Client: The target is a Dabb family protein from the Terrabacteria group: MIRHVSIFTLKDGADLRQITRHLDEVRDRVPGPMMSSYGADLGLRVGNGGFATCFDFADEAAYRAWDTHPEHERIRREKIQPLLAGVQRCQFRVG

The starting nanobody is: QVQLVESGGGVVQPGRSLRLSCAASGFTDDFYLNGWYRQAPGKQRELVARITSGEGTTNYADSVKGRFTISRDNSKNTMYLQMNSLKPEDTAVYYCAALEQLRHSVWKYHWGQGTQVTVSS

Predicted complex (target, then binder):
């Protein structure tokens, strides 16, 4: 299993509800994941990112199909990226 | 034991209709039958039709709008796809999908085994 994690750095004034709605659309429209979870940072430590995502995949092929899916690319480019100042990504093996 | 079982696939001529069913079992009351997806040979799995929990708002892929209708019977934990005016391009394995909310902001995806739809003359 592969866990894909992202941490978003948000633009000033970015609406967390908007980001959440766009991720709900990815969750609902783009096949591939076994599990998904995402949400706003809790502010428990100074220097945290603003929003995190977690998506689990059976293997690398499932991740790549999901990552390159045309609907995913459209939502990412048109709806999510305009709200972000930056993104850090990590994929690691689980289990 | 969570299970999704698709039925209703088959071989039909262009212009005919099929109705797919997805029966769900082993879920808690907080699961959501999400929609129908399809995968043609050599292509990625794509959304066909989706229905939200709650209000039951529907969305369709452009290629099936006006021909396919998604519906859900919550009393039977069953989701349906009525497919009218079938075309050869609709040939694919059709999968139903469910999202299970395990807790706030955590969802688990469930997929059926798929049912083959073949549209050929």
């Amino acid at each position: 299993m592969i866990r894909h994690v992202s941490i978003f750095t948000l633009k000033d004034g970015a609406d967390l509800r908007q980001i959440t709605r766009h991720l709900d659309e990815v969750r609902d429209r783009v096949p591939g994941p076994m599990m998904s979870s995402y949400g706003a940072d809790l502010g428990l430590r100074v220097g945290n990112g603003g929003f995190a995502t977690c998506f689990d995949f059976a293997d690398e092929a499932a991740y790549r199909a999901w990552d390159t899916h045309p609907e995913h690319e459209r939502i990412r480019r048109e709806k999510i990226q305009p709200l972000l100042a930056g993104v850090q990504r990590c994929q690691f093996r689980v289990g | 034991q969570v299970q999704l079982v698709e039925s209703g696939g088959g071989v039909v001529q262009p212009g005919r209709s099929l109705r797919l069913s997805c029966a769900a079992s082993g879920f808690t009351d907080d699961f959501y039958l999400n929609g129908w997806y399809r995968q043609a040979p050599g292509k990625q799995r794509e959304l066909v039709a989706r229905i939200t929990s709650g209000e039951g708002t529907t969305n369709y892929a452009d290629s099936v709008k006006g021909r396919f209708t998604i519906s859900r019977d919550n009393s039977k934990n069953t989701m349906y796809l009525q497919m009218n005016s079938l075309k050869p391009e609709d040939t694919a394995v059709y999968y139903c999908a469910a999202l299970e909310q395990l807790r706030h902001s955590v969802w688990k995806y469930h997929w059926g085994q798929g049912t083959q739809v073949t549209v050929s003359s």

All structures and binding effects here are computed predictions, not measurements.

With each chain numbered sequentially, what happens with the nanobody swaps N34→K, L99→N and Y109→M?

Consultant: N34 in CDR1 hydrogen-bonds to the target's D28 backbone. In CDR3, L99 rests against target R27, while Y109 lies across R27 and P33 through S36, making hydrogen bonds. Predicted binding is far weaker, with no reliable pose. Losing the tyrosine's broad contact may matter, but the swaps cannot be separated.

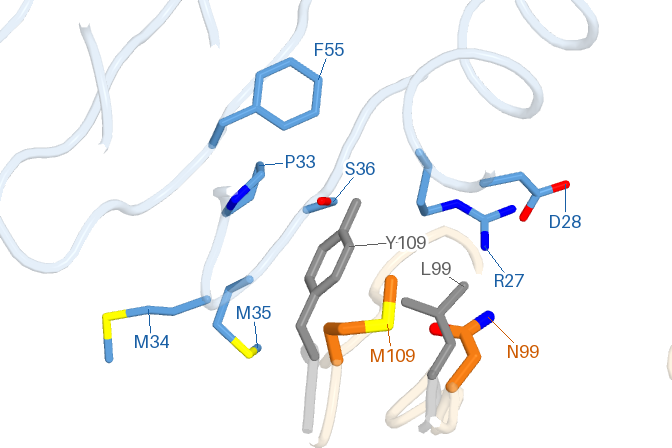
Y109→M and L99→N near target R27 and P33 through S36, with old side chains gray, new ones orange and target residues blue. Dashes in these pictures mark polar contacts in a single prediction; some don't hold up in repeat predictions, and the text doesn't count them.

Client: What about W107→F?

Consultant: W107 in CDR3 leans on target R27 and Y38 and pairs its backbone with S36. The variant scores below the start, and its placement is uncertain. The smaller ring probably covers this patch less well.

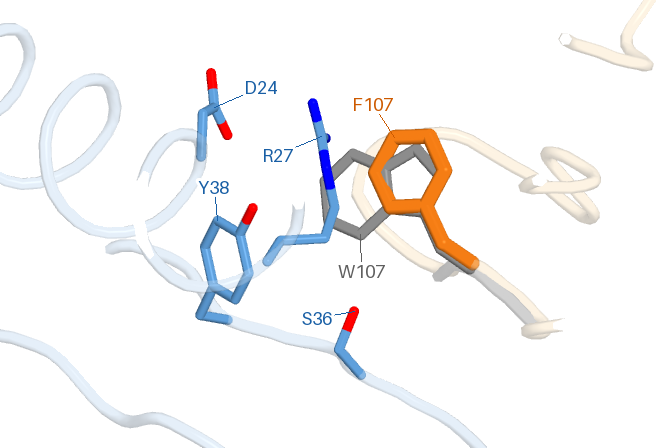
W107→F beside target R27, S36 and Y38.

Client: And S105→N with Y109→W?

Consultant: The backbone of S105 bonds to target S37, and Y109 spans the R27 and M34 patch. Together the swaps are predicted to improve binding, and both carry forward. N105 keeps the backbone bond. W109 touches target R27 and D28 and still pairs with M34, though the tyrosine's other hydrogen bonds vanish, as does the one from binder N34 to D28. The larger ring may compensate, but neither swap is isolated.

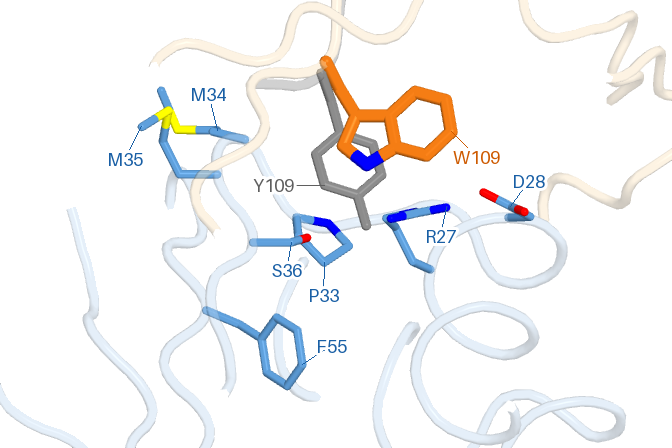
Y109→W beside target R27, D28 and M34.

Client: On that design, how do W107→F and K108→F fare?

Consultant: W107 covers target R27, S36 and Y38, and K108 lies against M35. Predicted binding is weaker, without a dependable pose. That echoes W107→F alone, so the effect of K108→F is unclear.

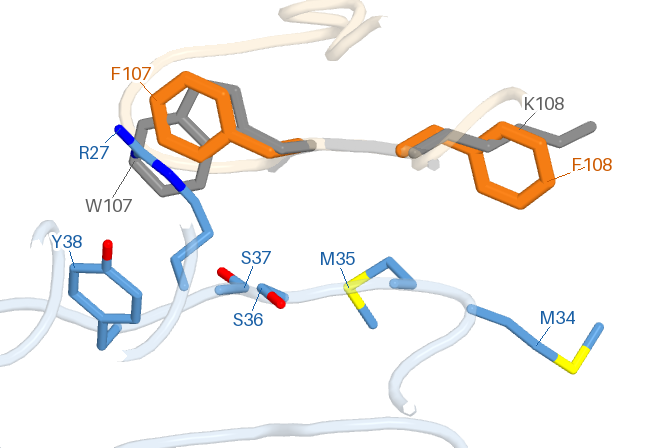
W107→F and K108→F near target R27, M35 and Y38.

Client: What do L99→W and N105→Q do?

Consultant: L99 touches target R27, and N105 bonds through its backbone to S37. This variant scores far below the best design so far and cannot be placed confidently. Both side chains grow, so crowding is one possible cause.

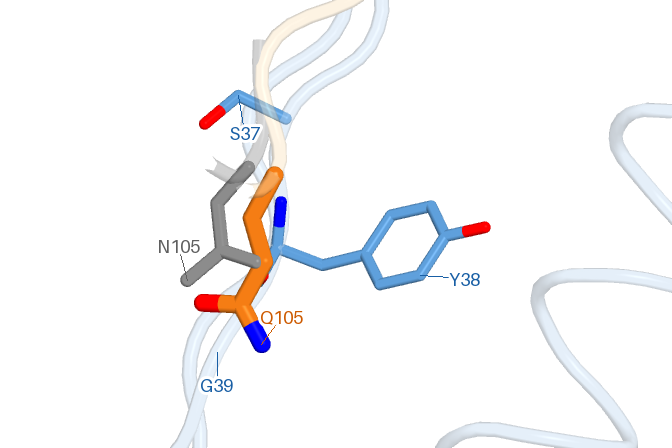
N105→Q beside target S37, Y38 and G39.

Client: Suppose the swaps are N59→Y, L102→P and N105→S?

Consultant: N59 in CDR2 hydrogen-bonds to target R29, L102 contacts M35, and N105 bonds to S37. The combination is predicted to impair binding severely, leaving no trustworthy pose. Proline could distort CDR3, although the other swaps may contribute.

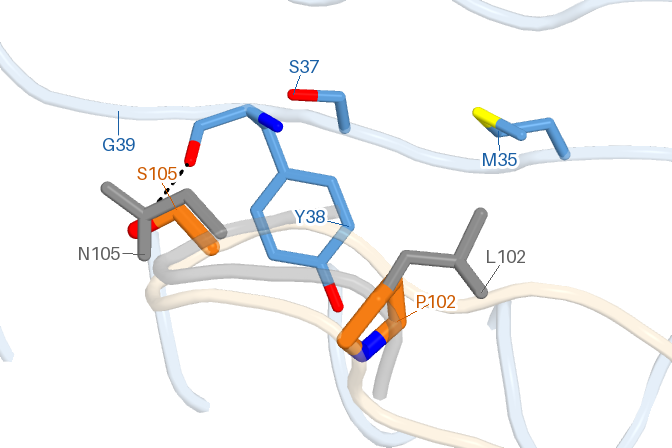
N105→S and L102→P near target M35, S37 and Y38.

Client: How about N105→S, K108→F and W109→D?

Consultant: On the target, N105 meets S37, K108 meets M35, and W109 meets R27, D28 and M34. Predicted binding is much weaker, and the geometry is unresolved. Aspartate removes a broad ring and could put negative charge near target D28, a plausible but unisolated cause.

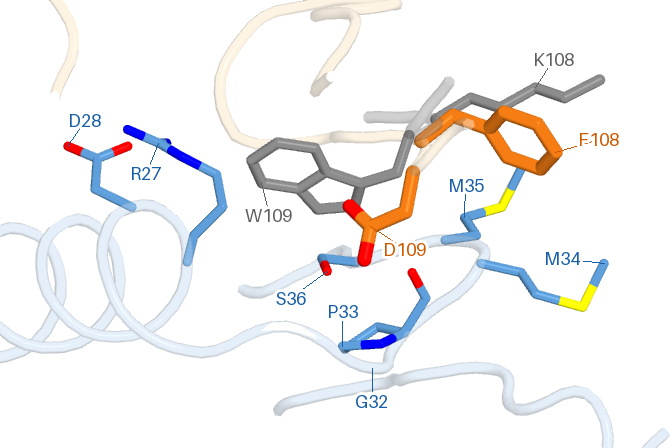
W109→D and K108→F near target R27, D28, M34 and M35.

Client: What does R50→Y do?

Consultant: R50 in CDR2 presses against target D28 and forms a salt bridge with it. Predicted binding is stronger, so the swap is kept. Y50 still lies against D28, without the charge pair, while binder L102 loosens from M35 and W109 from D28. These contacts do not explain the gain; perhaps a rigid, neutral ring is easier to bury than arginine.

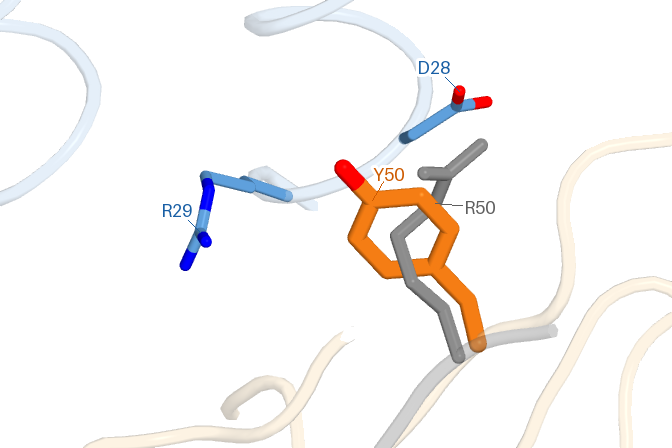
R50→Y beside target D28 and R29.

Client: And N59→L with K108→T?

Consultant: At this stage N59 only grazes target R29, and K108 brushes M34 and M35. The variant scores far below the best design so far, with no convincing pose. Such light contacts do not account for so large a drop.

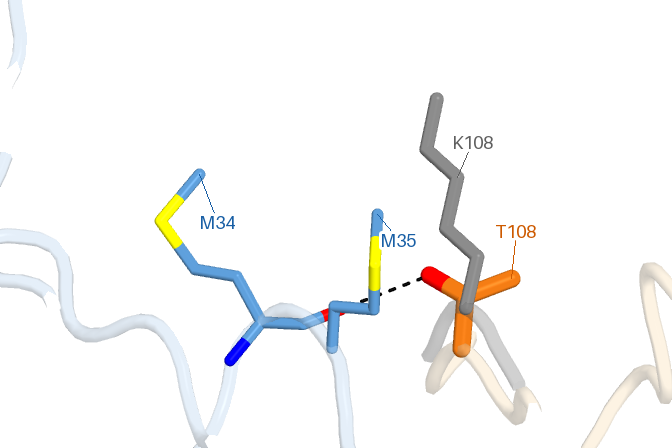
K108→T beside target M34 and M35.

Client: What comes of Y32→F and L102→K?

Consultant: Y32 in CDR1 skims target R27, and L102 just reaches M35. Predicted binding is essentially unchanged, and neither swap is kept. F32 has no persistent contact, and K102 stays at the fringe of M35, suggesting that both positions are peripheral.

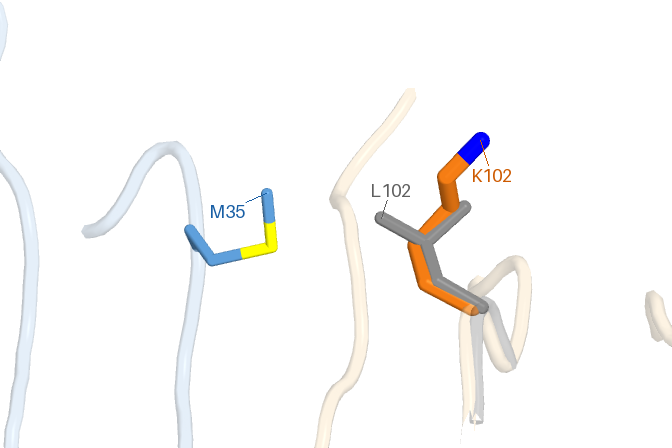
L102→K beside target M35.

Client: How do Y32→T, N34→L and V106→F compare?

Consultant: Y32 and N34 lightly touch target R27 and D28, respectively, while V106 in CDR3 rests on M35. The variant scores above the best design so far and replaces it. F106 covers both M35 and S37, T32 still skims R27, and L34 makes no lasting contact. Elsewhere, binder L33 gains contact with target D28, and framework Q44 settles against A65 and bonds to T68, while W109 loses its packing with R27. The added ring may help, but so may the wider rearrangement.

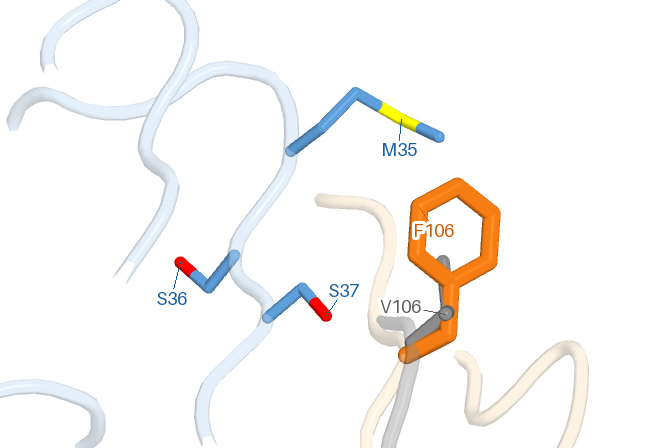
V106→F beside target M35, S36 and S37.

Client: From there, what about N59→T and F106→T?

Consultant: N59 hydrogen-bonds to target R29, and F106 lies over M35 and S37. The variant scores about level, so the best design so far stands. T59 only brushes R29, but T106 touches and hydrogen-bonds to S37, and binder N105 gains backbone pairing with target Y38. New polar contacts may offset what is lost.

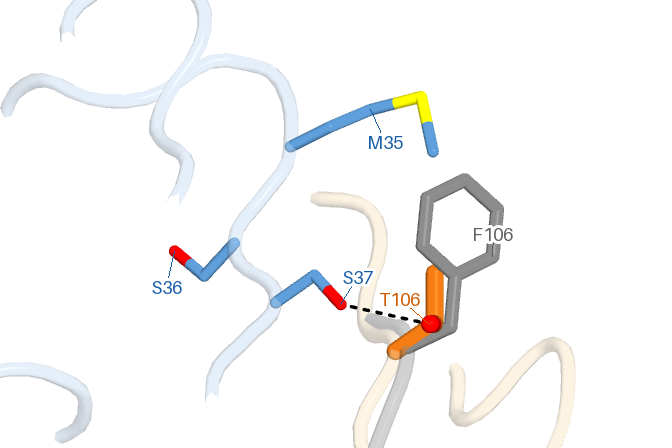
F106→T beside target M35, S36 and S37.

Client: How does W107→F behave in this background?

Consultant: W107 now touches target R27 and S36 through Y38, with its backbone paired to S36. The swap is predicted to impair binding. F107 holds R27 and S36, pairing included, but misses S37 and Y38, and binder N105 also stops resting on Y38. Tryptophan's extra reach seems to be what matters.

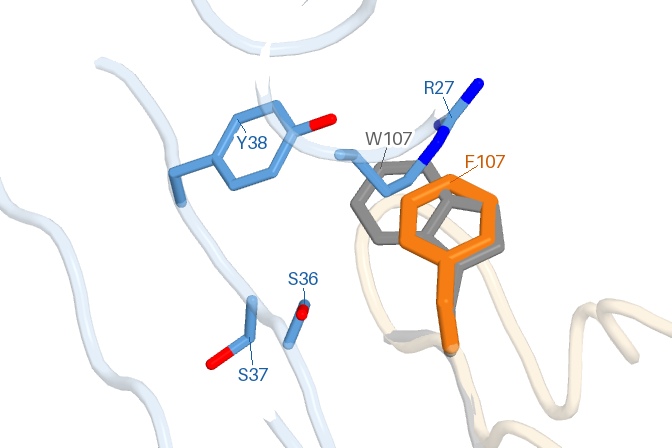
W107→F near target R27, S36, S37 and Y38.

Client: And F106→S, W107→D and K108→L together?

Consultant: The original three cover the target strand from M35 to Y38, plus R27. Predicted binding is far weaker, and no clear pose emerges. Removing adjacent aromatic rings probably strips away much of the packing.

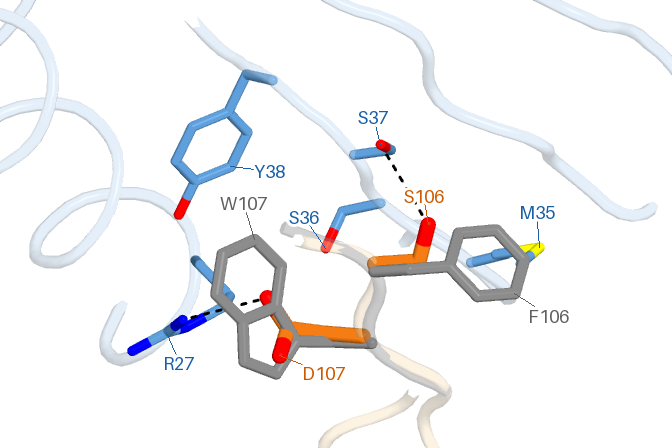
W107→D and F106→S near target R27 and M35 through Y38.

Client: What happens with N105→P and W109→V?

Consultant: N105 bonds to target S37 and Y38, while W109 pairs its backbone with M34. This variant scores far below the best design so far and has no reliable placement. Proline lacks a backbone NH and restricts loop shape, which could upset the pairing; valine's smaller size may also count.

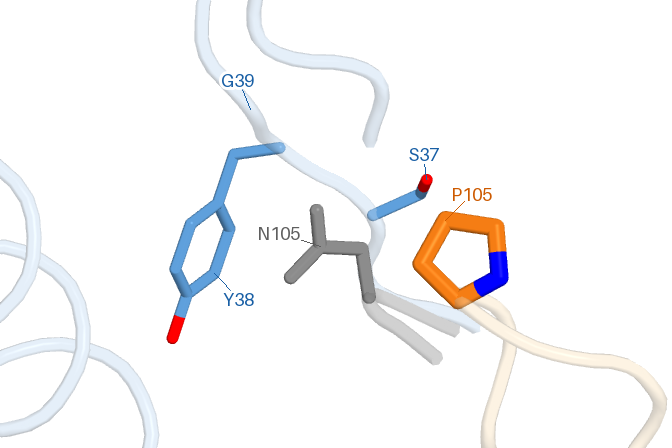
N105→P, laid onto the earlier design's pose, beside target S37, Y38 and G39.

Client: And N59→W?

Consultant: N59 hydrogen-bonds to target R29. Predicted binding is weaker with the swap. W59 lies against R29 without that bond, suggesting that bulk does not replace a polar partner here.

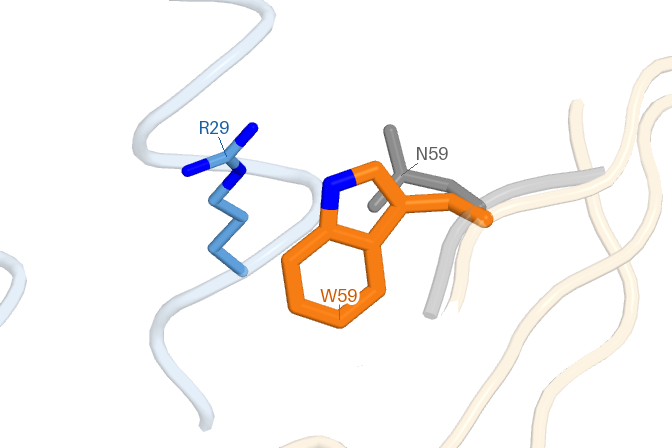
N59→W beside target R29.

Client: Which design is best overall?

Consultant: The one carrying Y32→T, N34→L, R50→Y, S105→N, V106→F and Y109→W. It scores far above the start, with a confidently predicted interface: QVQLVESGGGVVQPGRSLRLSCAASGFTDDFTLLGWYRQAPGKQRELVAYITSGEGTTNYADSVKGRFTISRDNSKNTMYLQMNSLKPEDTAVYYCAALEQLRHNFWKWHWGQGTQVTVSS

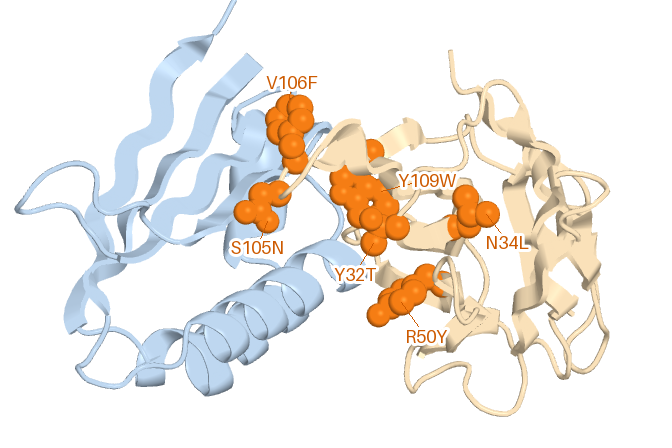
The final complex, with the target pale blue, the binder pale orange and side chains that differ from the start as orange spheres.

Client: So what does this target want from a binder?

Consultant: The predictions favor a CDR3 running along the target's M34 to Y38 strand, held by backbone hydrogen bonds from binder positions 105, 107 and 109. The clearest preference is tryptophan over phenylalanine at 107. Asparagine at 105 and tryptophan at 109 are favored as a pair, while 106 accommodates phenylalanine or, alongside N59→T, threonine.

Against target D28 and R29, the predictions favor tyrosine over arginine at binder 50, and a small polar residue at 59. Binder L99 on R27 and K108 on M35 are sensible to retain, though they change only in combinations. Framework Y37, R45 and W111 surround target P31, and Q44 reaches A65, T68 and H69, with no alternatives compared.

The swaps to avoid are those that shrink the ring at 107 or put bulk at 59. Losing the ring at 109 and introducing proline at 102 or 105 also accompany much weaker predicted binding, though always alongside other swaps.